# Engineering a Nanobody Against Immunity Protein Imm1

A tryptophan on a β-strand of Imm1, an immunity protein from Variovorax, offered its broad indole ring to two loops of a 115-residue nanobody. All structures and binding outcomes described here were predicted by computer, and none was measured.

Target sequence: MIDVTLNGELRAVASPQALRTALARFDADLPHYELWLCVPDGPSLCMLRSGPDAWLMHLRHPGDPGFTSEGDTARDGVAHYTLSNGQVDEYPLAWCIGLPRCHDAVVHFFASAGGRFDGVAWRES

Starting nanobody: EVQLVESGGGLVQTGDSLRLSCAASGSTPSILISAWFRQAPGKQRELVARVISQGSTAYADFAKVRFTISRDTAKQTVYLQMSSLRPEDTAVYYCAVQTPLGLYWGQGTQVTVSS

Co-folded model of the target and the binder:
């Protein structure tokens, strides 16, 4: 079972299609969010979104150095992200990828029980 | 760079409790995952417990009943409360934190449980 949490709140998600519908609603309703998908004692995926910008971190297992998304490496500057605990961090815009591709990666993770989506360029940490 | 300092280890008897602490210091980005691992002599390092930034926890099977991970975000400290300790819990316990910039490990604290 995959735990889906949005800003610290557990969400019941019955199917990959339900997840894709929920993601569209999250984007419409919220200016920013922190989303986690976790397989207990297994892979995890974090999506951090601020407005039109979002990036991903994928871990294959606990203790994995992990992978972060790689967007347009020519983008300068940072985006500000509000984490679920209220802390505001800055992250490179170069890590950010388009929201539809983030959605694809999140849905793929859910449907494959923790798989890393090939449609995202990943940088190993 | 993140520096992690574990404390609270020591020599105890079977059935005792211990609380391990791990304090993060230095120039730190947000911590997305805090975790405890352990490594006994001759064994591979294994997850004990982890907590994500949103508070959700996960435990290894051996830890589910007897150990509790918790976090004090204001102090940037993660704890491992261990109870009903057994000789097989003897290990070096390591704190680890995952940030967007990397995974960082503490130096470890020895826990020894005597018969």
């Amino acid at each position: 079972m995959i735990d889906v949490t949005l800003n610290g709140e557990l969400r019941a998600v019955a199917s990959p299609q339900a997840l894709r519908t929920a993601l569209a609603r999250f984007d419409a309703d919220l200016p920013h969010y922190e989303l986690w998908l976790c397989v207990p004692d297994g892979p995890s995926l974090c999506m951090l979104r601020s407005g039109p910008d979002a990036w991903l971190m994928h871990l294959r297992h606990p203790g994995d150095p992990g992978f972060t998304s790689e967007g347009d490496t020519a983008r300068d500057g940072v985006a500000h992200y509000t984490l679920s605990n209220g802390q505001v961090d800055e992250y490179p815009l170069a890590w950010c990828i388009g929201l539809p591709r983030c959605h694809d990666a999140v849905v793929h993770f859910f449907a494959s029980a923790g798989g890393r989506f090939d449609g995202v360029a990943w940088r190993e940490s | 760079e993140v520096q992690l300092v574990e404390s609270g280890g020591g020599l105890v008897q079977t059935g005792d409790s211990l609380r391990l602490s791990c304090a993060a210091s230095g120039s730190t980005p947000s911590i997305l995952i805090s975790a405890w691992f352990r490594q006994a002599p001759g064994k591979q390092r294994e997850l004990v417990a982890r907590v994500i930034s949103q508070g959700s926890t996960a435990y290894a099977d051996f830890a589910k009943v007897r150990f509790t991970i918790s976090r004090d975000t204001a102090k940037q400290t993660v704890y491992l409360q261990m109870s009903s300790l057994r000789p097989e819990d003897t290990a070096v316990y390591y704190c680890a934190v995952q940030t967007p910039l990397g995974l960082y490990w503490g130096q470890g604290t020895q826990v020894t449980v005597s018969s």

Residues are numbered sequentially along each chain, without an antibody numbering scheme. The tryptophan, target Trp36, met the binder's CDR1 and CDR2 loops, while CDR3 reached target Trp55, Tyr91 and Trp95. Each mutant was made from the best design so far, called the template, and compared with it.

## 1. Mutant I52L/P100A

Predicted binding of the target after I52L and P100A improved greatly. In CDR2, Leu52 rested on target Trp36 as isoleucine had, and in CDR3, Ala100 kept proline's contacts with target Trp55, Tyr91 and Trp95. Binder Leu32 also reached target Leu83. The same surfaces may have fitted together more comfortably, but neither mutation could be credited alone. Both entered the template.

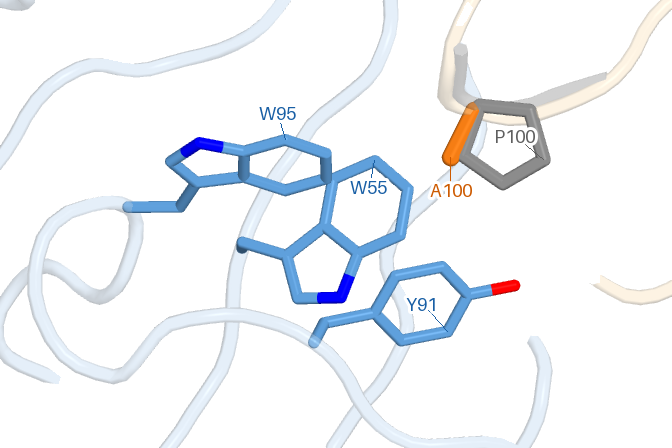
P100A beside target Trp55, Tyr91 and Trp95, with the old side chain in gray, the new one in orange and target residues in blue. Here and below, any dashes link polar atoms that lie close in one sampled model; some don't hold up in repeat predictions, and the text doesn't count them.

## 2. Mutant L52D

In the L52D mutant, the binder's modelled hold on the target was far weaker. Leucine had lain against target Trp36, whereas aspartate found no lasting partner. A short, charged side chain was probably a poor substitute for hydrocarbon beside the indole. The template kept Leu52.

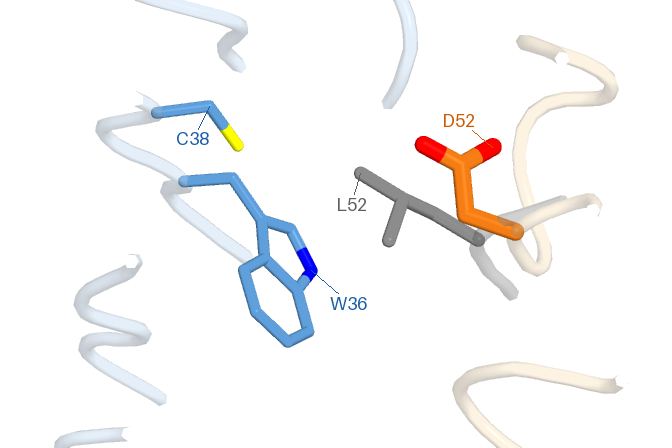
L52D with target Trp36 and Cys38.

## 3. Mutant A100K

With A100K on the binder, predicted affinity decreased. Lysine retained alanine's contacts with target Tyr91 and Trp95, formed a salt bridge to Asp89 and hydrogen-bonded to the Glu90 backbone, but left Trp55. Binder Ser30 also lost its hydrogen bond to target Gln87. The new polar bonds apparently did not repay the cost of accommodating a long chain, and Ala100 stayed.

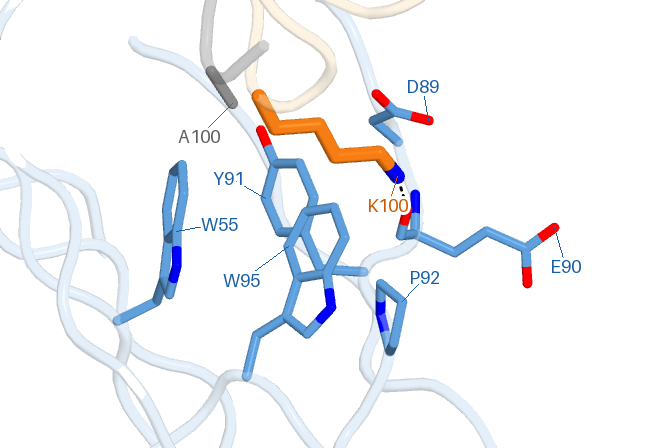
A100K among target Trp55, Asp89, Glu90, Tyr91 and Trp95.

## 4. Mutant L101T

Carrying L101T, the binder formed a computed interaction that roughly matched the template's. Threonine touched target Trp95 from CDR3 as leucine had, although binder Ser30 lost its bond to target Gln87. A smaller, partly polar side chain seemed sufficient here, but the mutation was not adopted.

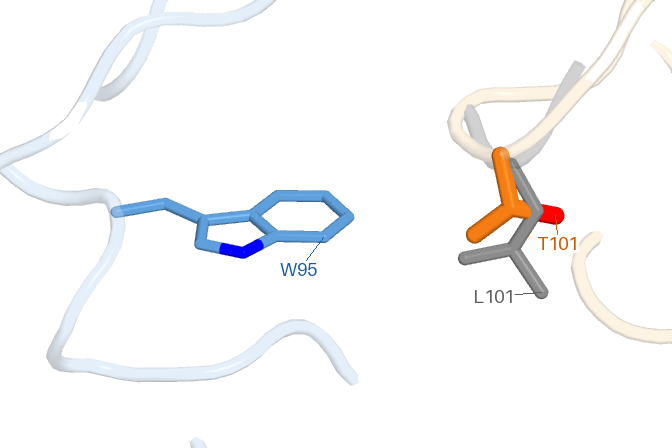
L101T next to target Trp95.

## 5. Mutant R50S

Predicted binding after R50S remained comparable. Arg50 in CDR2 had only grazed target Cys38, and serine made no persistent contact. The long, charged side chain therefore appeared to contribute little in this template, which was left unchanged.

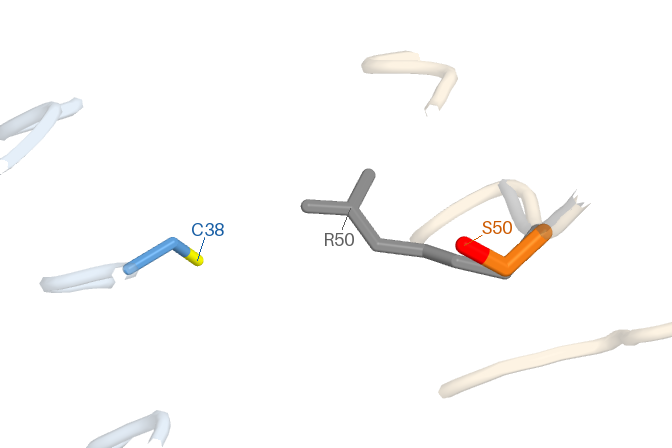
R50S with target Cys38.

## 6. Mutant L101I

In the L101I mutant, the binder's expected hold was essentially unchanged. Isoleucine took over leucine's contact with target Trp95. Together with the threonine result, this suggested that the ring accepted neighbours of several shapes. Leu101 was retained.

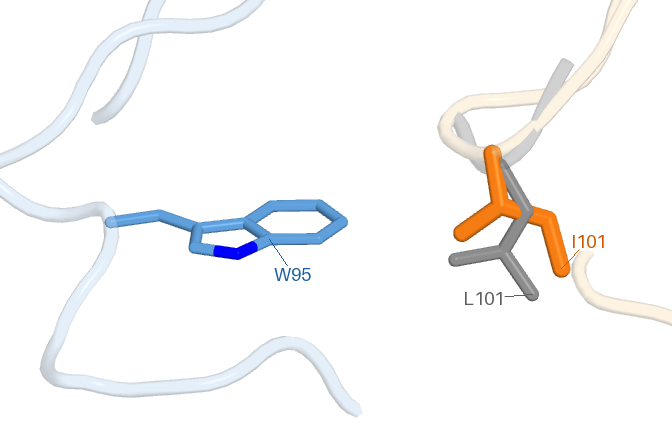
L101I beside target Trp95.

## 7. Mutant L32S

With L32S, computed affinity fell sharply. From CDR1, leucine had spanned target Trp36, Met57 and Leu83, whereas serine merely brushed Trp36. Contacts between binder Gln98 and target Met57, and between binder Ala100 and target Tyr91, also disappeared. The small hydroxyl side chain probably left a hydrophobic patch underfilled, despite new contacts elsewhere in CDR1. The template kept Leu32.

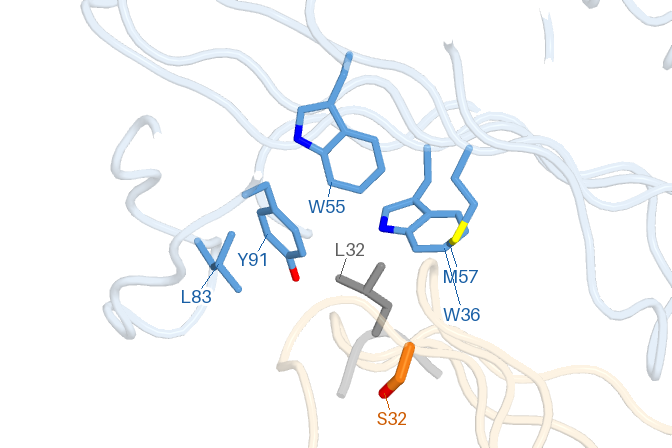
L32S among target Trp36, Trp55, Met57, Leu83 and Tyr91.

## 8. Mutant A100F

Carrying A100F, the binder was predicted to interact far more weakly than the template. Phenylalanine kept target Trp55 and Tyr91, gave up Trp95, and reached Cys46, Leu48, Met57 and Leu83. Meanwhile, binder Leu32 lost target Met57 and Leu83, and binder Ile33 lost target Trp36. The ring seemed to gain its contacts by displacing CDR1, so a better-connected residue did not make a better interface. Ala100 remained.

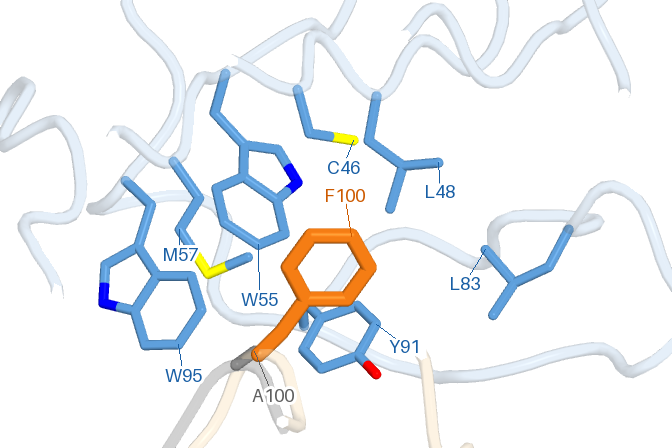
A100F with target Cys46, Leu48, Trp55, Met57, Leu83, Tyr91 and Trp95.

## 9. Mutant S30D

Modelled binding after S30D deteriorated. Ser30 in CDR1 had hydrogen-bonded to target Gln87 and Asp89. Aspartate touched target Tyr91 and bonded to the Glu90 backbone, but lost the original bonds and brought its negative charge close to Asp89. Exchanging a hydrogen-bond donor for a repelling charge was the likely cost, and serine was kept.

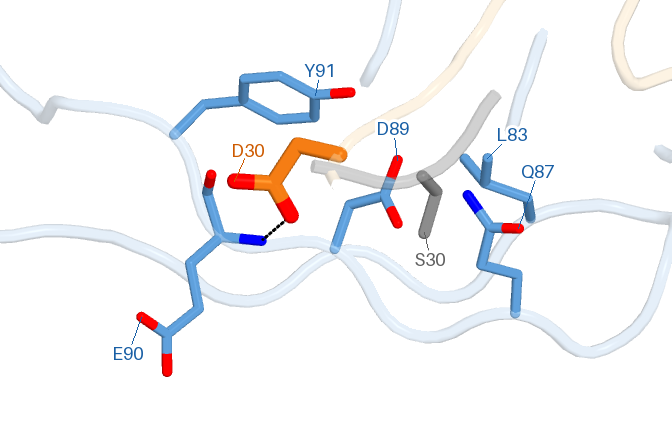
S30D near target Gln87, Asp89, Glu90 and Tyr91.

## 10. Mutant L52V/A100I

In the mutant combining L52V and A100I, the predicted hold was far weaker. Val52 still met target Trp36, while Ile100 kept target Trp55 and Tyr91 but exchanged Trp95 for Leu48. Excess bulk at position 100 would agree with the lysine and phenylalanine results, although the shorter valine might also have contributed. Neither mutation was carried forward.

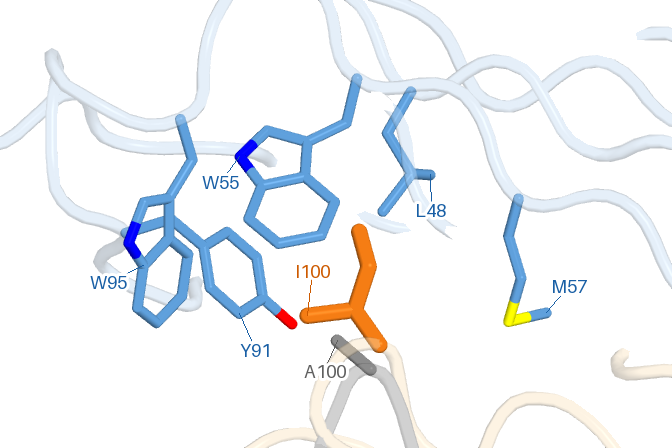
A100I among target Leu48, Trp55, Tyr91 and Trp95.

## 11. Mutant I33V

With I33V, computed affinity approximately matched the template's. Valine preserved this CDR1 position's contact with target Trp36, suggesting that isoleucine's extra carbon was dispensable. The template kept Ile33.

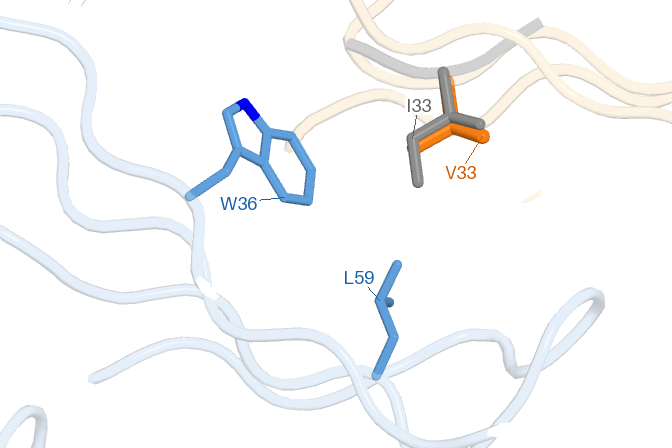
I33V with target Trp36 and Leu59.

## 12. Mutant L101G

Carrying L101G, the binder formed a weaker modelled interaction. Leucine, threonine and isoleucine had all reached target Trp95, but glycine had no side chain with which to do so. Losing that contact, perhaps along with added loop flexibility, plausibly explained the decline. Leu101 stayed.

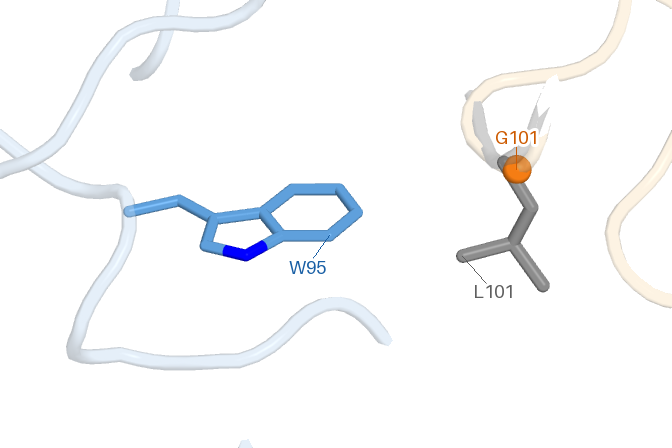
L101G with target Trp95.

## 13. Mutant A58Y

Predicted binding after A58Y improved. Alanine at this CDR2 position had made no stable contact, whereas tyrosine lay against target Asp3, Cys38 and Pro40 and hydrogen-bonded to Asp3. Binder Arg50 also gained hydrogen bonds to target Ser44 and the Pro40 backbone. The larger side chain seemed to extend the interface onto unused surface, and Tyr58 joined the template.

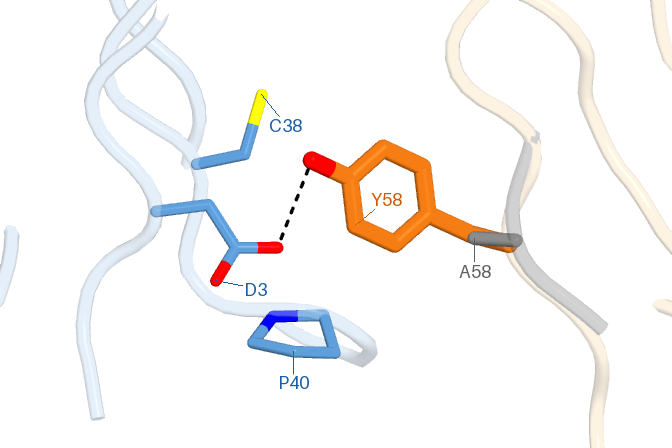
A58Y beside target Asp3, Cys38 and Pro40.

## 14. Mutant Q98W

In the Q98W mutant, the computed hold was about the same. Like glutamine, tryptophan in CDR3 touched target Met57 and bonded to the Pro65 backbone. It lost target Leu59 but added contacts with Asp64 and Pro65. The binder shifted on the target, and its Leu32 parted from target Trp36. Gains and losses apparently cancelled, and Gln98 was retained.

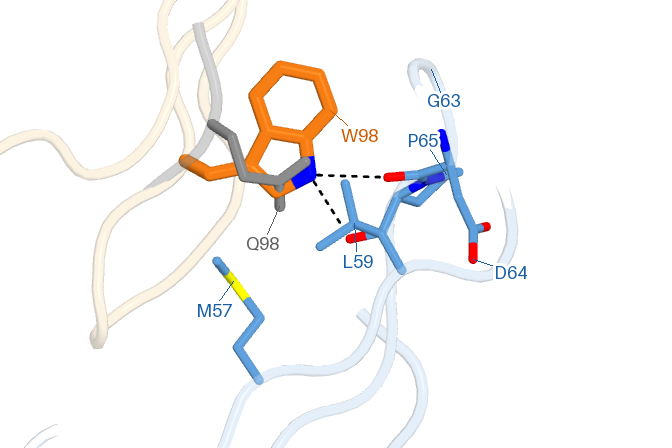
Q98W with target Met57, Leu59, Asp64 and Pro65.

## 15. Mutant Y58E/L103D

With Y58E and L103D, predicted affinity dropped steeply. Glu58 gave up tyrosine's contacts and bonded to the backbone of target Asp41, close to that residue's negative charge. In CDR3, Leu103 had covered target Gly63 and Pro65, whereas aspartate scarcely reached Pro65. Lost packing and repulsion were both plausible causes, but the two mutations' effects could not be separated. Both were discarded.

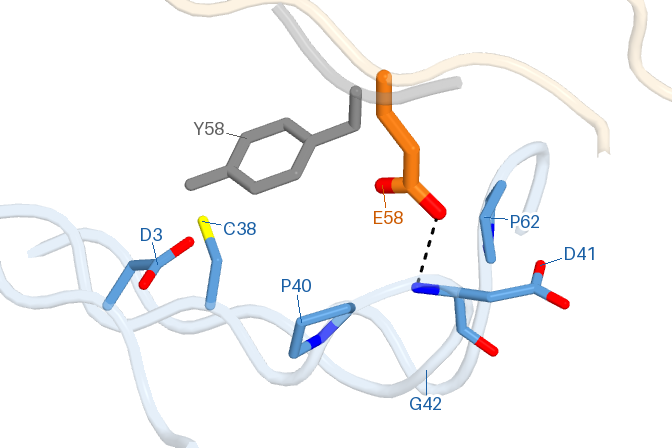
Y58E near target Asp3, Cys38, Pro40 and Asp41.

## 16. Mutant L52W

Carrying L52W, the binder was expected to interact more weakly than the template. Tryptophan kept leucine's contact with target Trp36 and added Cys38, but binder Arg50 lost its bonds to target Pro40 and Ser44. The bulky ring may have disturbed its neighbours, suggesting that size mattered here as well as hydrophobicity. Leu52 remained.

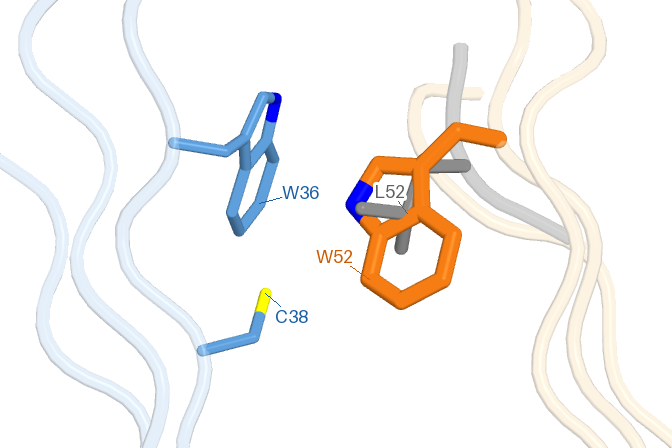
L52W beside target Trp36 and Cys38.

## 17. Mutant R50K

Computed binding after R50K remained comparable. Arginine had hydrogen-bonded to target Ser44 and the backbone of Val39 and Pro40, while lysine kept only the Ser44 bond. The backbone bonds thus seemed to add little overall. The template kept Arg50.

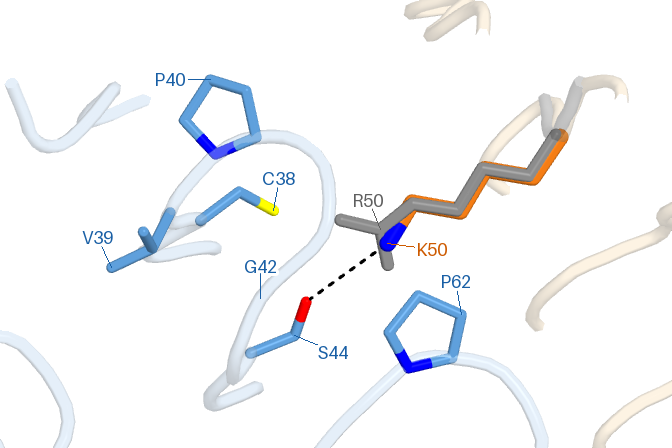
R50K with target Val39, Pro40 and Ser44.

## 18. Mutant P29F

In the P29F mutant, the binder's predicted hold was stronger. Proline in CDR1 had touched only target Tyr91, whereas phenylalanine spread across Asp89, Tyr91 and Trp95. Binder Leu32 gained target Trp55, although binder Arg50 lost its bond to target Pro40. From this position, a ring apparently could reach the target's aromatic cluster without displacing Leu32. Phe29 entered the template.

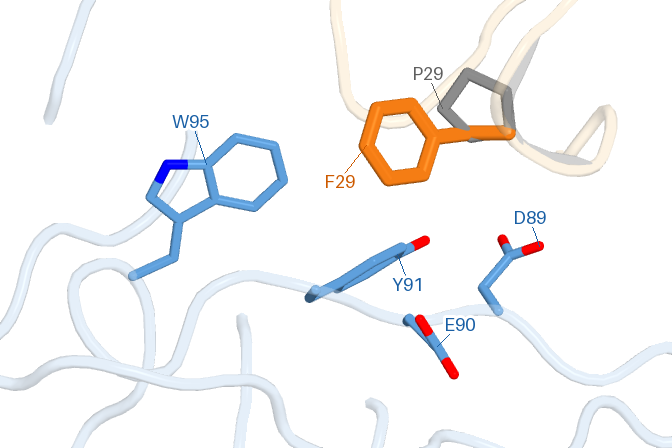
P29F beside target Asp89, Tyr91 and Trp95.

## 19. Mutant Q54G/L103K

With Q54G and L103K, modelled affinity stayed close to the template's. Gln54 in CDR2 had hydrogen-bonded to target Thr5 and touched Gly8, Glu34 and Trp36, while glycine only skimmed Gly8 and Ser84. Binder Lys103 kept target Gly63, traded Pro65 for Asp64 and bonded to the Pro62 backbone. The contacts did not reveal whether both mutations were neutral or one offset the other. Neither was adopted.

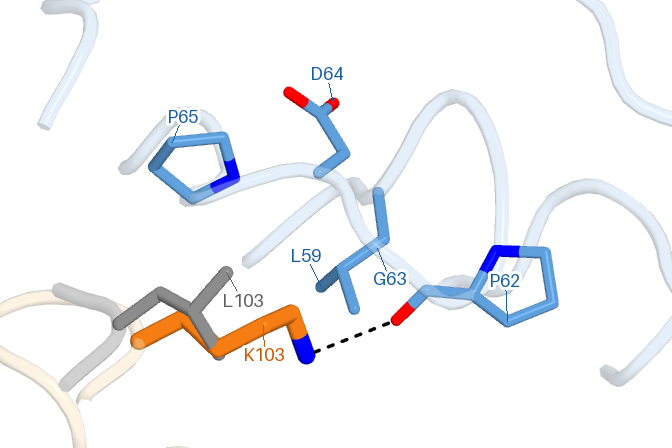
L103K along target Pro62, Gly63, Asp64 and Pro65.

## The Final Design and What Imm1 Asked of a Binder

The best design was mutant 18, which carried P29F, I52L, A58Y and P100A. It was predicted to bind far better than the starting nanobody, and its interface was modelled with confidence.

Final nanobody: EVQLVESGGGLVQTGDSLRLSCAASGSTFSILISAWFRQAPGKQRELVARVLSQGSTYYADFAKVRFTISRDTAKQTVYLQMSSLRPEDTAVYYCAVQTALGLYWGQGTQVTVSS

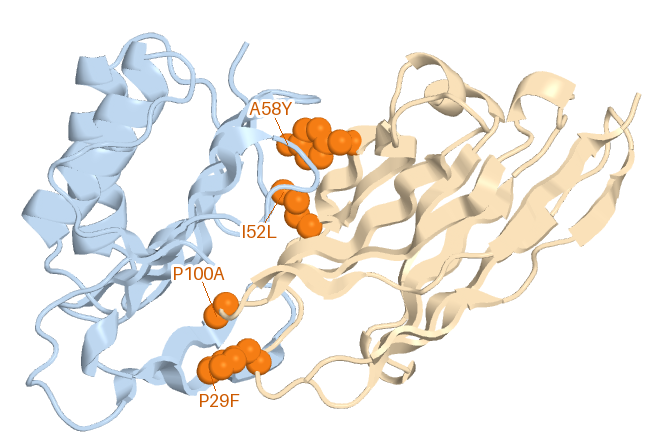
The final complex, with the target in pale blue, the binder in pale orange and side chains that differ from the start as orange spheres.

The predictions favored medium-sized hydrophobic side chains around target Trp36, especially leucine at binder positions 32 and 52. Against target Trp55, Tyr91 and Trp95, they favored a small alanine at binder position 100, phenylalanine at 29, and a side chain at 101 able to reach Trp95. Serine at binder position 30 suited target Asp89, and tyrosine at 58 extended the interface to target Pro40, its one remaining partner in the final model. Binder positions 33, 50 and 98 tolerated the substitutions tried.

The predictions disfavored serine at binder position 32, aspartate or tryptophan at 52, bulky residues at 100 and glycine at 101. They also disfavored an acidic side chain near target Asp89, and possibly near Asp41. Added bulk tended to help predicted binding where it reached free surface, and to hurt where it displaced the binder's existing packing.